# Mutating a nanobody against POC1 centriolar protein homolog B

The target, POC1 centriolar protein homolog B from Clupeocephala (possibly one domain of it): MASVLEDPTLERHFKGHKDAVTCADFNPNQKQLATGSVDKTLMIWNLAPKGRAFRFVGHQDAITGLQFSQSGGLVASSSKDRTVRLWTPSM

The starting nanobody, numbered sequentially along the chain: QVQLVESGGGLVQAGDSLRVSCAGSGFSSSAILVGWFRQAPGKEREFVASIVFTSIKVYADSVRGRFTISRDNAESMMYLQMNSLKPEDTAVYYCAAKEVSQGSPVRRDDMDYWGQGTQVTVSS

The two are predicted to dock like this:
């Protein structure tokens, strides 16, 4: 997974993180993007035009990895806080 | 009811490679933190590597670049490919797991289920 969340033909800015984005993953359904950041949060972005984004807070240090489950119904995240957390992205 | 069974240990020479496997069954959750730990004689058990889903991997500094953890969730198998083995890698290797549920963080070193262990011996 690339560490930079920029596209070669800019279609949409994903603004909301207060520090570097460290990881990203697409939902297998291709309708959502998850991003994790040094700012200790992850965000779920709905990719439809004018789609909303949701911020998930809980980790106590930088997000180091994230991945959607195979079904796309869950996201797991890891952090420098030495924990793993599980999130439901369908909100 | 959860069971973890390690296999693939053995005696090898320094510089060799070895792959150990862990078969897991009896889990009720689709999100499982799985990992390898090792214990050498007279030492405390230490973390080696862990994985969630297929790509969220963490390694101890002492094995980074030499060991690769991987998983096939469809078959409930987890693997540790150990390359460039050294005598200090000699230990009993344990597969361990913790079910991850929404709402609570899970520490990578706080495992609920443990296998019986498989011996890896690296001779010089």
């Amino acid at each position: 997974m690339a560490s930079v969340l920029e596209d070669p033909t800019l279609e949409r800015h994903f603004k909301g993180h207060k520090d570097a984005v460290t990881c990203a993953d697409f939902n297998p359904n291709q309708k959502q993007l998850a991003t994790g950041s040094v700012d200790k949060t992850l965000m779920i972005w709905n990719l439809a035009p004018k789609g909303r984004a949701f911020r998930f807070v809980g980790h106590q240090d930088a997000i180091t990895g994230l991945q959607f489950s195979q079904s796309g119904g869950l996201v797991a995240s890891s952090s420098k806080d030495r924990t793993v957390r599980l999130w439901t992205p369908s909100m | 009811q959860v069971q973890l069974v390690e296999s693939g240990g053995g005696l090898v020479q320094a510089g060799d490679s070895l792959r150990v496997s862990c078969a897991g069954s009896g889990f009720s959750s689709s999100a499982i933190l799985v990992g390898w730990f090792r214990q050498a004689p007279g030492k405390e058990r230490e973390f080696v590597a862990s994985i969630v889903f297929t790509s969220i991997k963490v390694y101890a500094d002492s094995v980074r670049g030499r060991f690769t953890i991987s998983r096939d969730n469809a078959e409930s198998m987890m693997y540790l490919q150990m390359n460039s083995l050294k005598p200090e890698d000699t230990a009993v290797y344990y597969c361990a797991a913790k079910e991850v549920s929404q709402g609570s963080p899970v520490r990578r070193d706080d495992m609920d289920y443990w296998g019986q262990g498989t011996q890896v011996t690296v001779s010089s």

Every structure and binding outcome here was computed, and none was measured.

## Round 1: A31I, G103Y

With A31I and G103Y, the nanobody scored level with the reference, the best design so far, which stayed unchanged. In CDR1, Ile31 kept alanine's contact with target Leu86 and also reached Leu74. In CDR3, Gly103 had only grazed the target, and tyrosine found no lasting partner. The extra bulk brought no net gain.

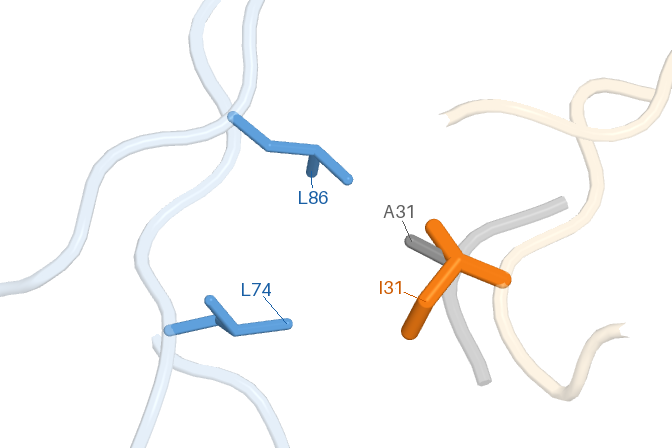
A31I beside target Leu74 and Leu86, with the old side chain gray, the new one orange and target residues blue. These views use one predicted model apiece and draw its polar contacts as dashes; the text goes by what most predictions agree on, which may be fewer bonds.

## Round 2: L33S, F53T

L33S and F53T were predicted to weaken binding greatly, and no reliable pose emerged. Leu33 had merely brushed target Val84, but Phe53 in CDR2 had rested against target Gln67, Phe68, Ser69 and Ala76. Threonine cannot cover as much surface, making the lost ring a plausible cause.

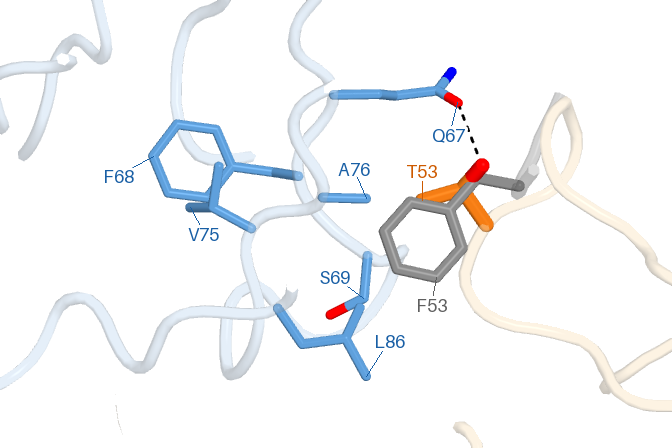
F53T with target Gln67, Phe68, Ser69 and Ala76.

## Round 3: L33N, S55Y

Combining L33N with S55Y gave a score far below the reference. The variant could not be placed confidently, so its contacts were unknown. Ser55 had hydrogen-bonded to target Gln67, and tyrosine may have been too large there, though making Leu33 polar could also have hurt.

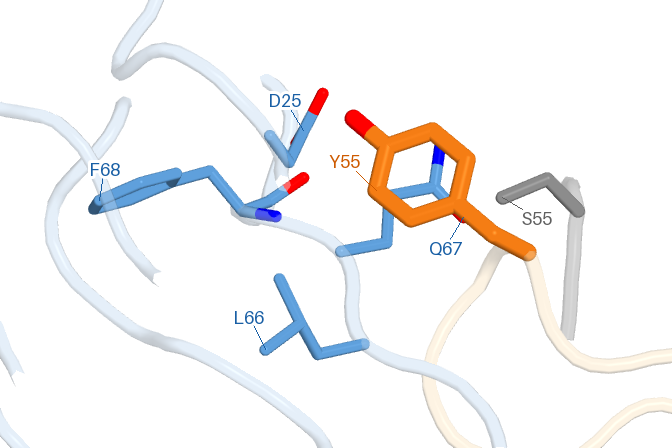
S55Y, laid onto the earlier design's pose, near target Leu66, Gln67 and Phe68.

## Round 4: S55A, I56F, R107S, R108L

S55A, I56F, R107S and R108L together scored below the reference. Phe56 covered more of the target than isoleucine had, adding Gly65, Ser77 and Ser78, and its backbone bonded to Gln67. However, Ala55 and the neighboring Thr54 lost their hydrogen bonds to that glutamine.

In CDR3, Ser107 removed a positive charge near target Arg82, while Leu108 kept the backbone bond to Arg82 but lost the one to Ser79. The broken polar contacts may have outweighed the added packing.

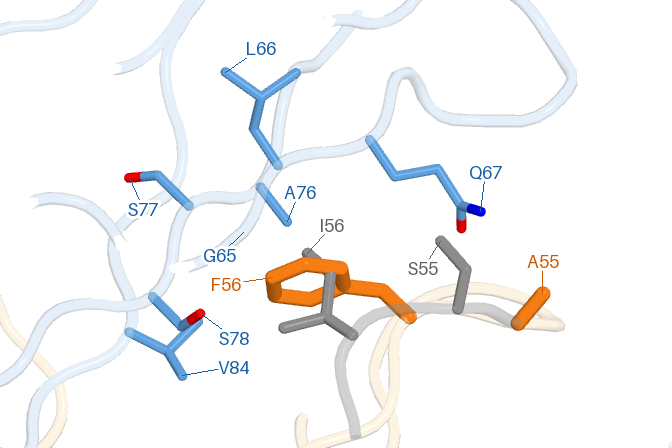
I56F and S55A with target Gly65, Leu66, Gln67, Ala76, Ser77 and Ser78.

## Round 5: I56V, G103D

The pair I56V and G103D was predicted to strengthen binding and became the reference. Val56 retained isoleucine's contacts with target Leu66, Gln67 and Ala76 and added Ser78, while the binder's Val52 reached target Ala76. A shorter branched side chain may have let CDR2 sit closer. Asp103 had no stable contact, but its contribution could not be excluded.

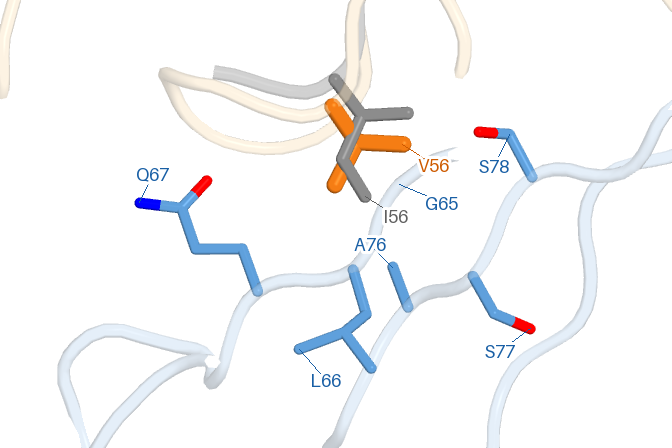
I56V among target Leu66, Gln67, Ala76 and Ser78.

## Round 6: V56S, Q102E

V56S with Q102E scored far below the new reference. Ser56 only skimmed the target strands against which valine had nestled. Glu102 preserved glutamine's contact with target Leu86 and hydrogen bond to Thr88, and also bonded to the Thr88 backbone. The loss of nonpolar packing at position 56 therefore seemed the likelier cause.

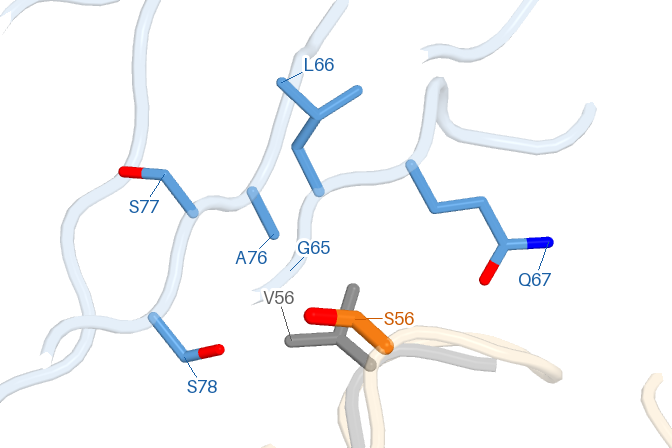
V56S with target Gly65, Leu66, Gln67 and Ser78.

## Round 7: F53N, V56A

Predicted binding weakened sharply with F53N and V56A, and the model found no dependable pose. Phe53 and Val56 had both lain against target Gln67 and Ala76. Shrinking them together presumably stripped CDR2 of much of its nonpolar contact surface.

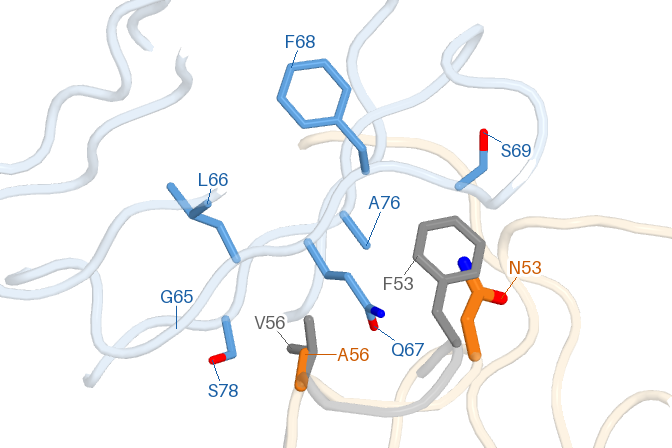
V56A and F53N, laid onto the earlier design's pose, near target Leu66, Gln67, Phe68 and Ala76.

## Round 8: L33I, F53Y, S101G, P105D

A variant carrying L33I, F53Y, S101G and P105D scored far below the reference. Tyr53 kept phenylalanine's contacts, Ile33 met target Leu86, and Gly101 gave up serine's faint touch there. Asp105 formed a salt bridge with target Arg85, replacing proline's packing against Thr83 and Arg85.

Meanwhile, the binder's Val106 lost its backbone bond to target Val84, and its Gln102 let go of target Thr88. Removing a rigid proline and adding a flexible glycine may have loosened CDR3.

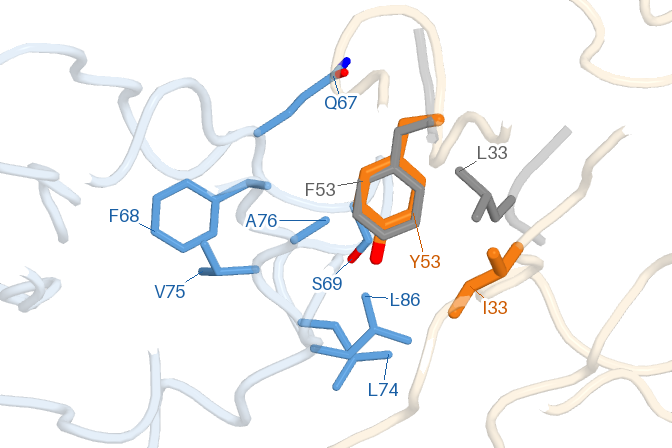
F53Y and L33I with target Gln67, Phe68, Ser69, Ala76 and Leu86.

## Round 9: S30D, A31D

Introducing S30D and A31D was predicted to weaken binding. Asp30 touched target Ser69, whereas serine had lacked a regular partner, but Asp31 lost alanine's contact with target Leu86. A carboxylate favors water and was probably a poor neighbor for that leucine.

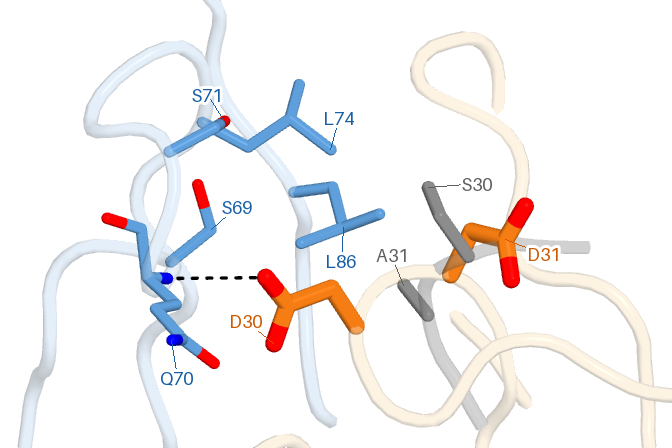
S30D and A31D near target Ser69, Leu74 and Leu86.

## Round 10: V100M, R108V

V100M and R108V scored above the reference and were carried forward. Val100 had contacted only target Leu86, whereas the longer, flexible methionine spanned Val84, Arg85 and Leu86. Val108 kept the backbone bond to target Arg82 and rested against that residue, without arginine's repelling charge. Better nonpolar coverage, relief of repulsion, or both could explain the gain.

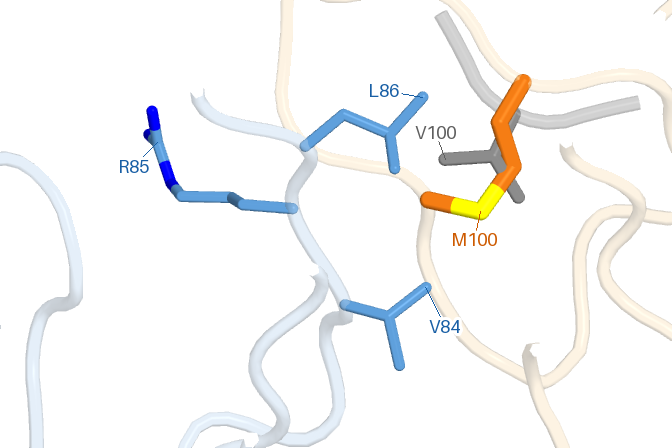
V100M against target Val84, Arg85 and Leu86.

## Round 11: F53N, S55N

With F53N and S55N, the score fell far below the reference. Asn53 still touched target Gln67 but no longer reached Phe68, Ser69 or Ala76. Asn55 kept a backbone bond to Gln67 while losing serine's other hydrogen bonding. Small amides apparently could not reproduce the fit of the ring and hydroxyl.

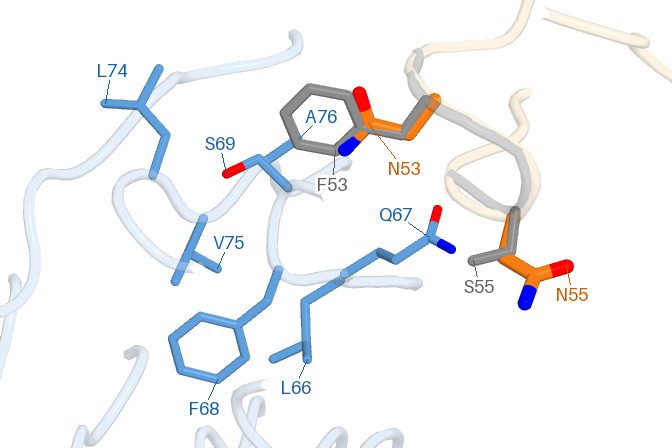
F53N and S55N with target Gln67, Phe68, Ser69 and Ala76.

## Round 12: S101F, V106Y

S101F and V106Y left predicted binding about the same, and the reference was retained. Like serine, Phe101 only brushed target Leu86. Tyr106 preserved valine's backbone bond to target Val84, which requires no particular side chain. Elsewhere, the binder's Asp103 gained a salt bridge to target Arg85, while its Gln102 lost the bond to target Thr88.

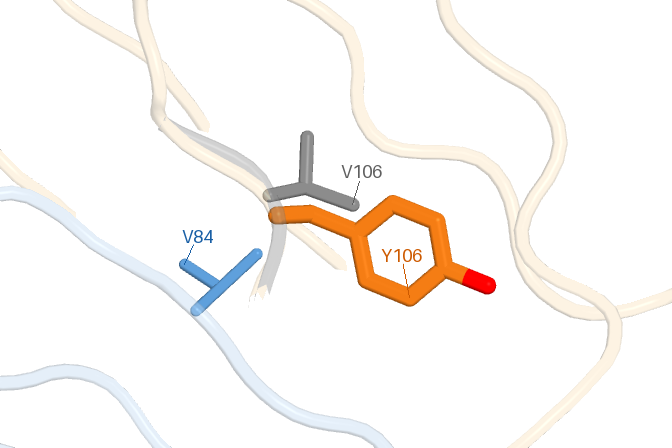
V106Y beside target Val84.

## Round 13: F53Q, S55G

The mutations F53Q and S55G were predicted to weaken binding substantially. The pose shifted: Gln53 held none of phenylalanine's contacts, Gly55 hardly reached target Gln67, and the binder's Thr54 lost a hydrogen bond to it. This suggested that the ring and the serine together had helped position the nanobody.

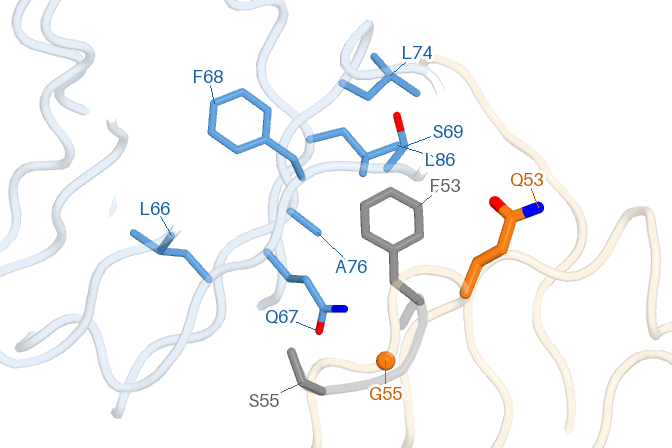
F53Q and S55G near target Gln67, Phe68, Ser69 and Ala76.

## Round 14: A31N, V52I, F53Y, V58H

A31N, V52I, F53Y and V58H jointly scored above the reference and replaced it. Asn31 stayed against target Leu86, Ile52 kept target Ala76 but left Val84, and Tyr53 preserved the ring's contacts.

The clearest change was at position 58. Valine had scarcely reached target Ser78, but histidine lay against Ser78 and Arg82 and hydrogen-bonded to the Ser79 backbone. Its polar ring plausibly suited that polar patch, although no mutation was tested alone.

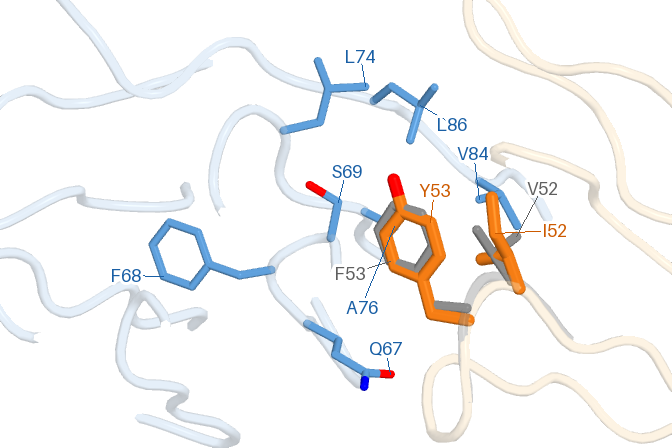
F53Y and V52I with target Gln67, Phe68, Ser69, Ala76 and Val84.

## Round 15: L33P, I52L, Y53G, P105H

Together, L33P, I52L, Y53G and P105H scored far below the reference, with no trustworthy pose. The original residues had all contacted the target: Leu33 at Val84, Ile52 at Ala76, Tyr53 around Phe68, and Pro105 at Thr83 and Arg85. Losing the ring was one likely problem, and moving prolines in and out may also have distorted the loops.

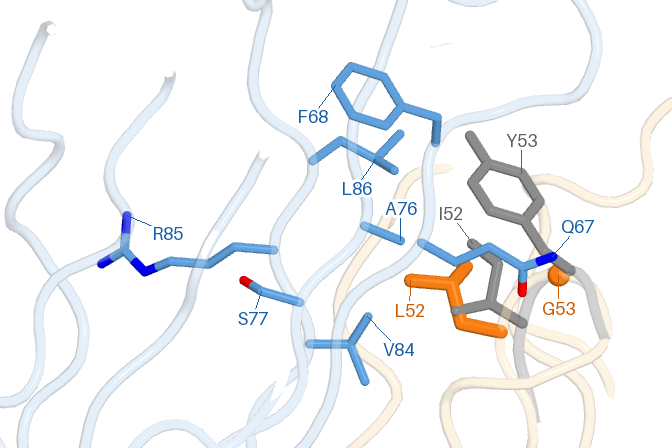
Y53G and I52L, laid onto the earlier design's pose, near target Gln67, Phe68, Ala76 and Val84.

## Round 16: Y53R, S55Y

Y53R plus S55Y was predicted to weaken binding severely, and the pose was too uncertain to interpret. Arginine replaced a flat ring with a flexible, charged chain, and tyrosine may have crowded target Gln67 where serine had bonded.

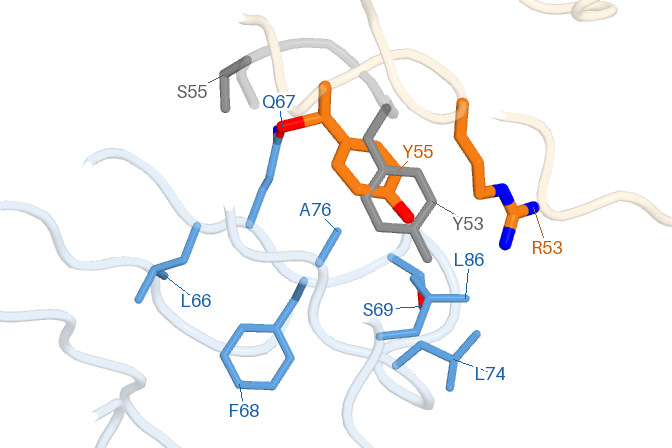
Y53R and S55Y near target Gln67, Phe68, Ser69 and Ala76.

## Round 17: N31I, S101F

N31I and S101F scored far below the reference. Ile31 lost asparagine's contact with target Leu86, which Phe101, like serine, only grazed. The binder's Leu33 left target Val84, and its Val56 traded target Ala76 and Ser77 for Gly65. Both incoming residues had appeared in earlier neutral rounds, and these contacts did not explain so large a drop.

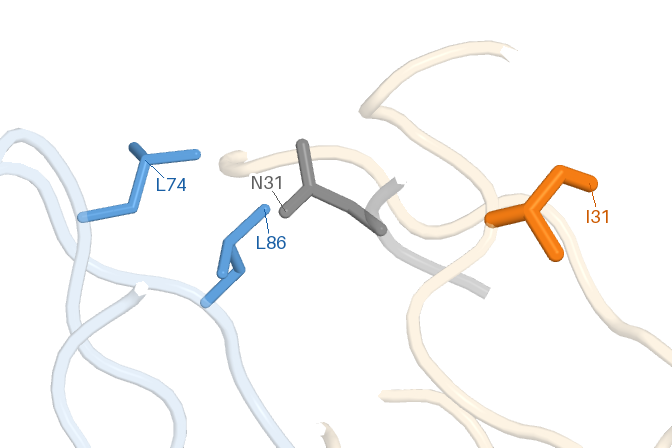
N31I near target Leu74 and Leu86.

## What the target wants from a binder

The best design came from round 14 and scored far above the start, with a confidently predicted interface. It carried A31N, V52I, F53Y, I56V, V58H, V100M, G103D and R108V.

Its sequence: QVQLVESGGGLVQAGDSLRVSCAGSGFSSSNILVGWFRQAPGKEREFVASIIYTSVKHYADSVRGRFTISRDNAESMMYLQMNSLKPEDTAVYYCAAKEMSQDSPVRVDDMDYWGQGTQVTVSS

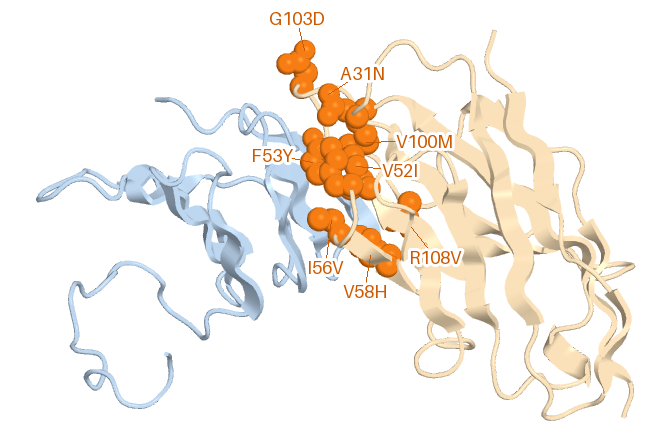
The whole final complex, with the target pale blue, the binder pale orange and side chains that differ from the start as orange spheres.

In CDR2, the predictions favored an aromatic ring at position 53, against target Gln67, Phe68, Ser69 and Ala76. They also favored the small hydroxyl residues Thr54 and Ser55 bonding to target Gln67, a compact branched nonpolar residue at 56, and histidine at 58 reaching the target's Ser79 backbone.

In CDR3, they favored methionine at 100 across target Val84 to Leu86, proline at 105, and backbone bonds from positions 106 and 108 to target Val84 and Arg82. An uncharged valine suited 108, beside that arginine.

The variants to avoid, by these predictions, lost the ring at 53, replaced Ser55 or Leu33, made position 56 tiny or bulky, or put aspartate at 31. Because mutations always came in groups, each preference remained an inference. New salt bridges and extra bulk did not reliably help, particularly when existing hydrogen bonds were lost.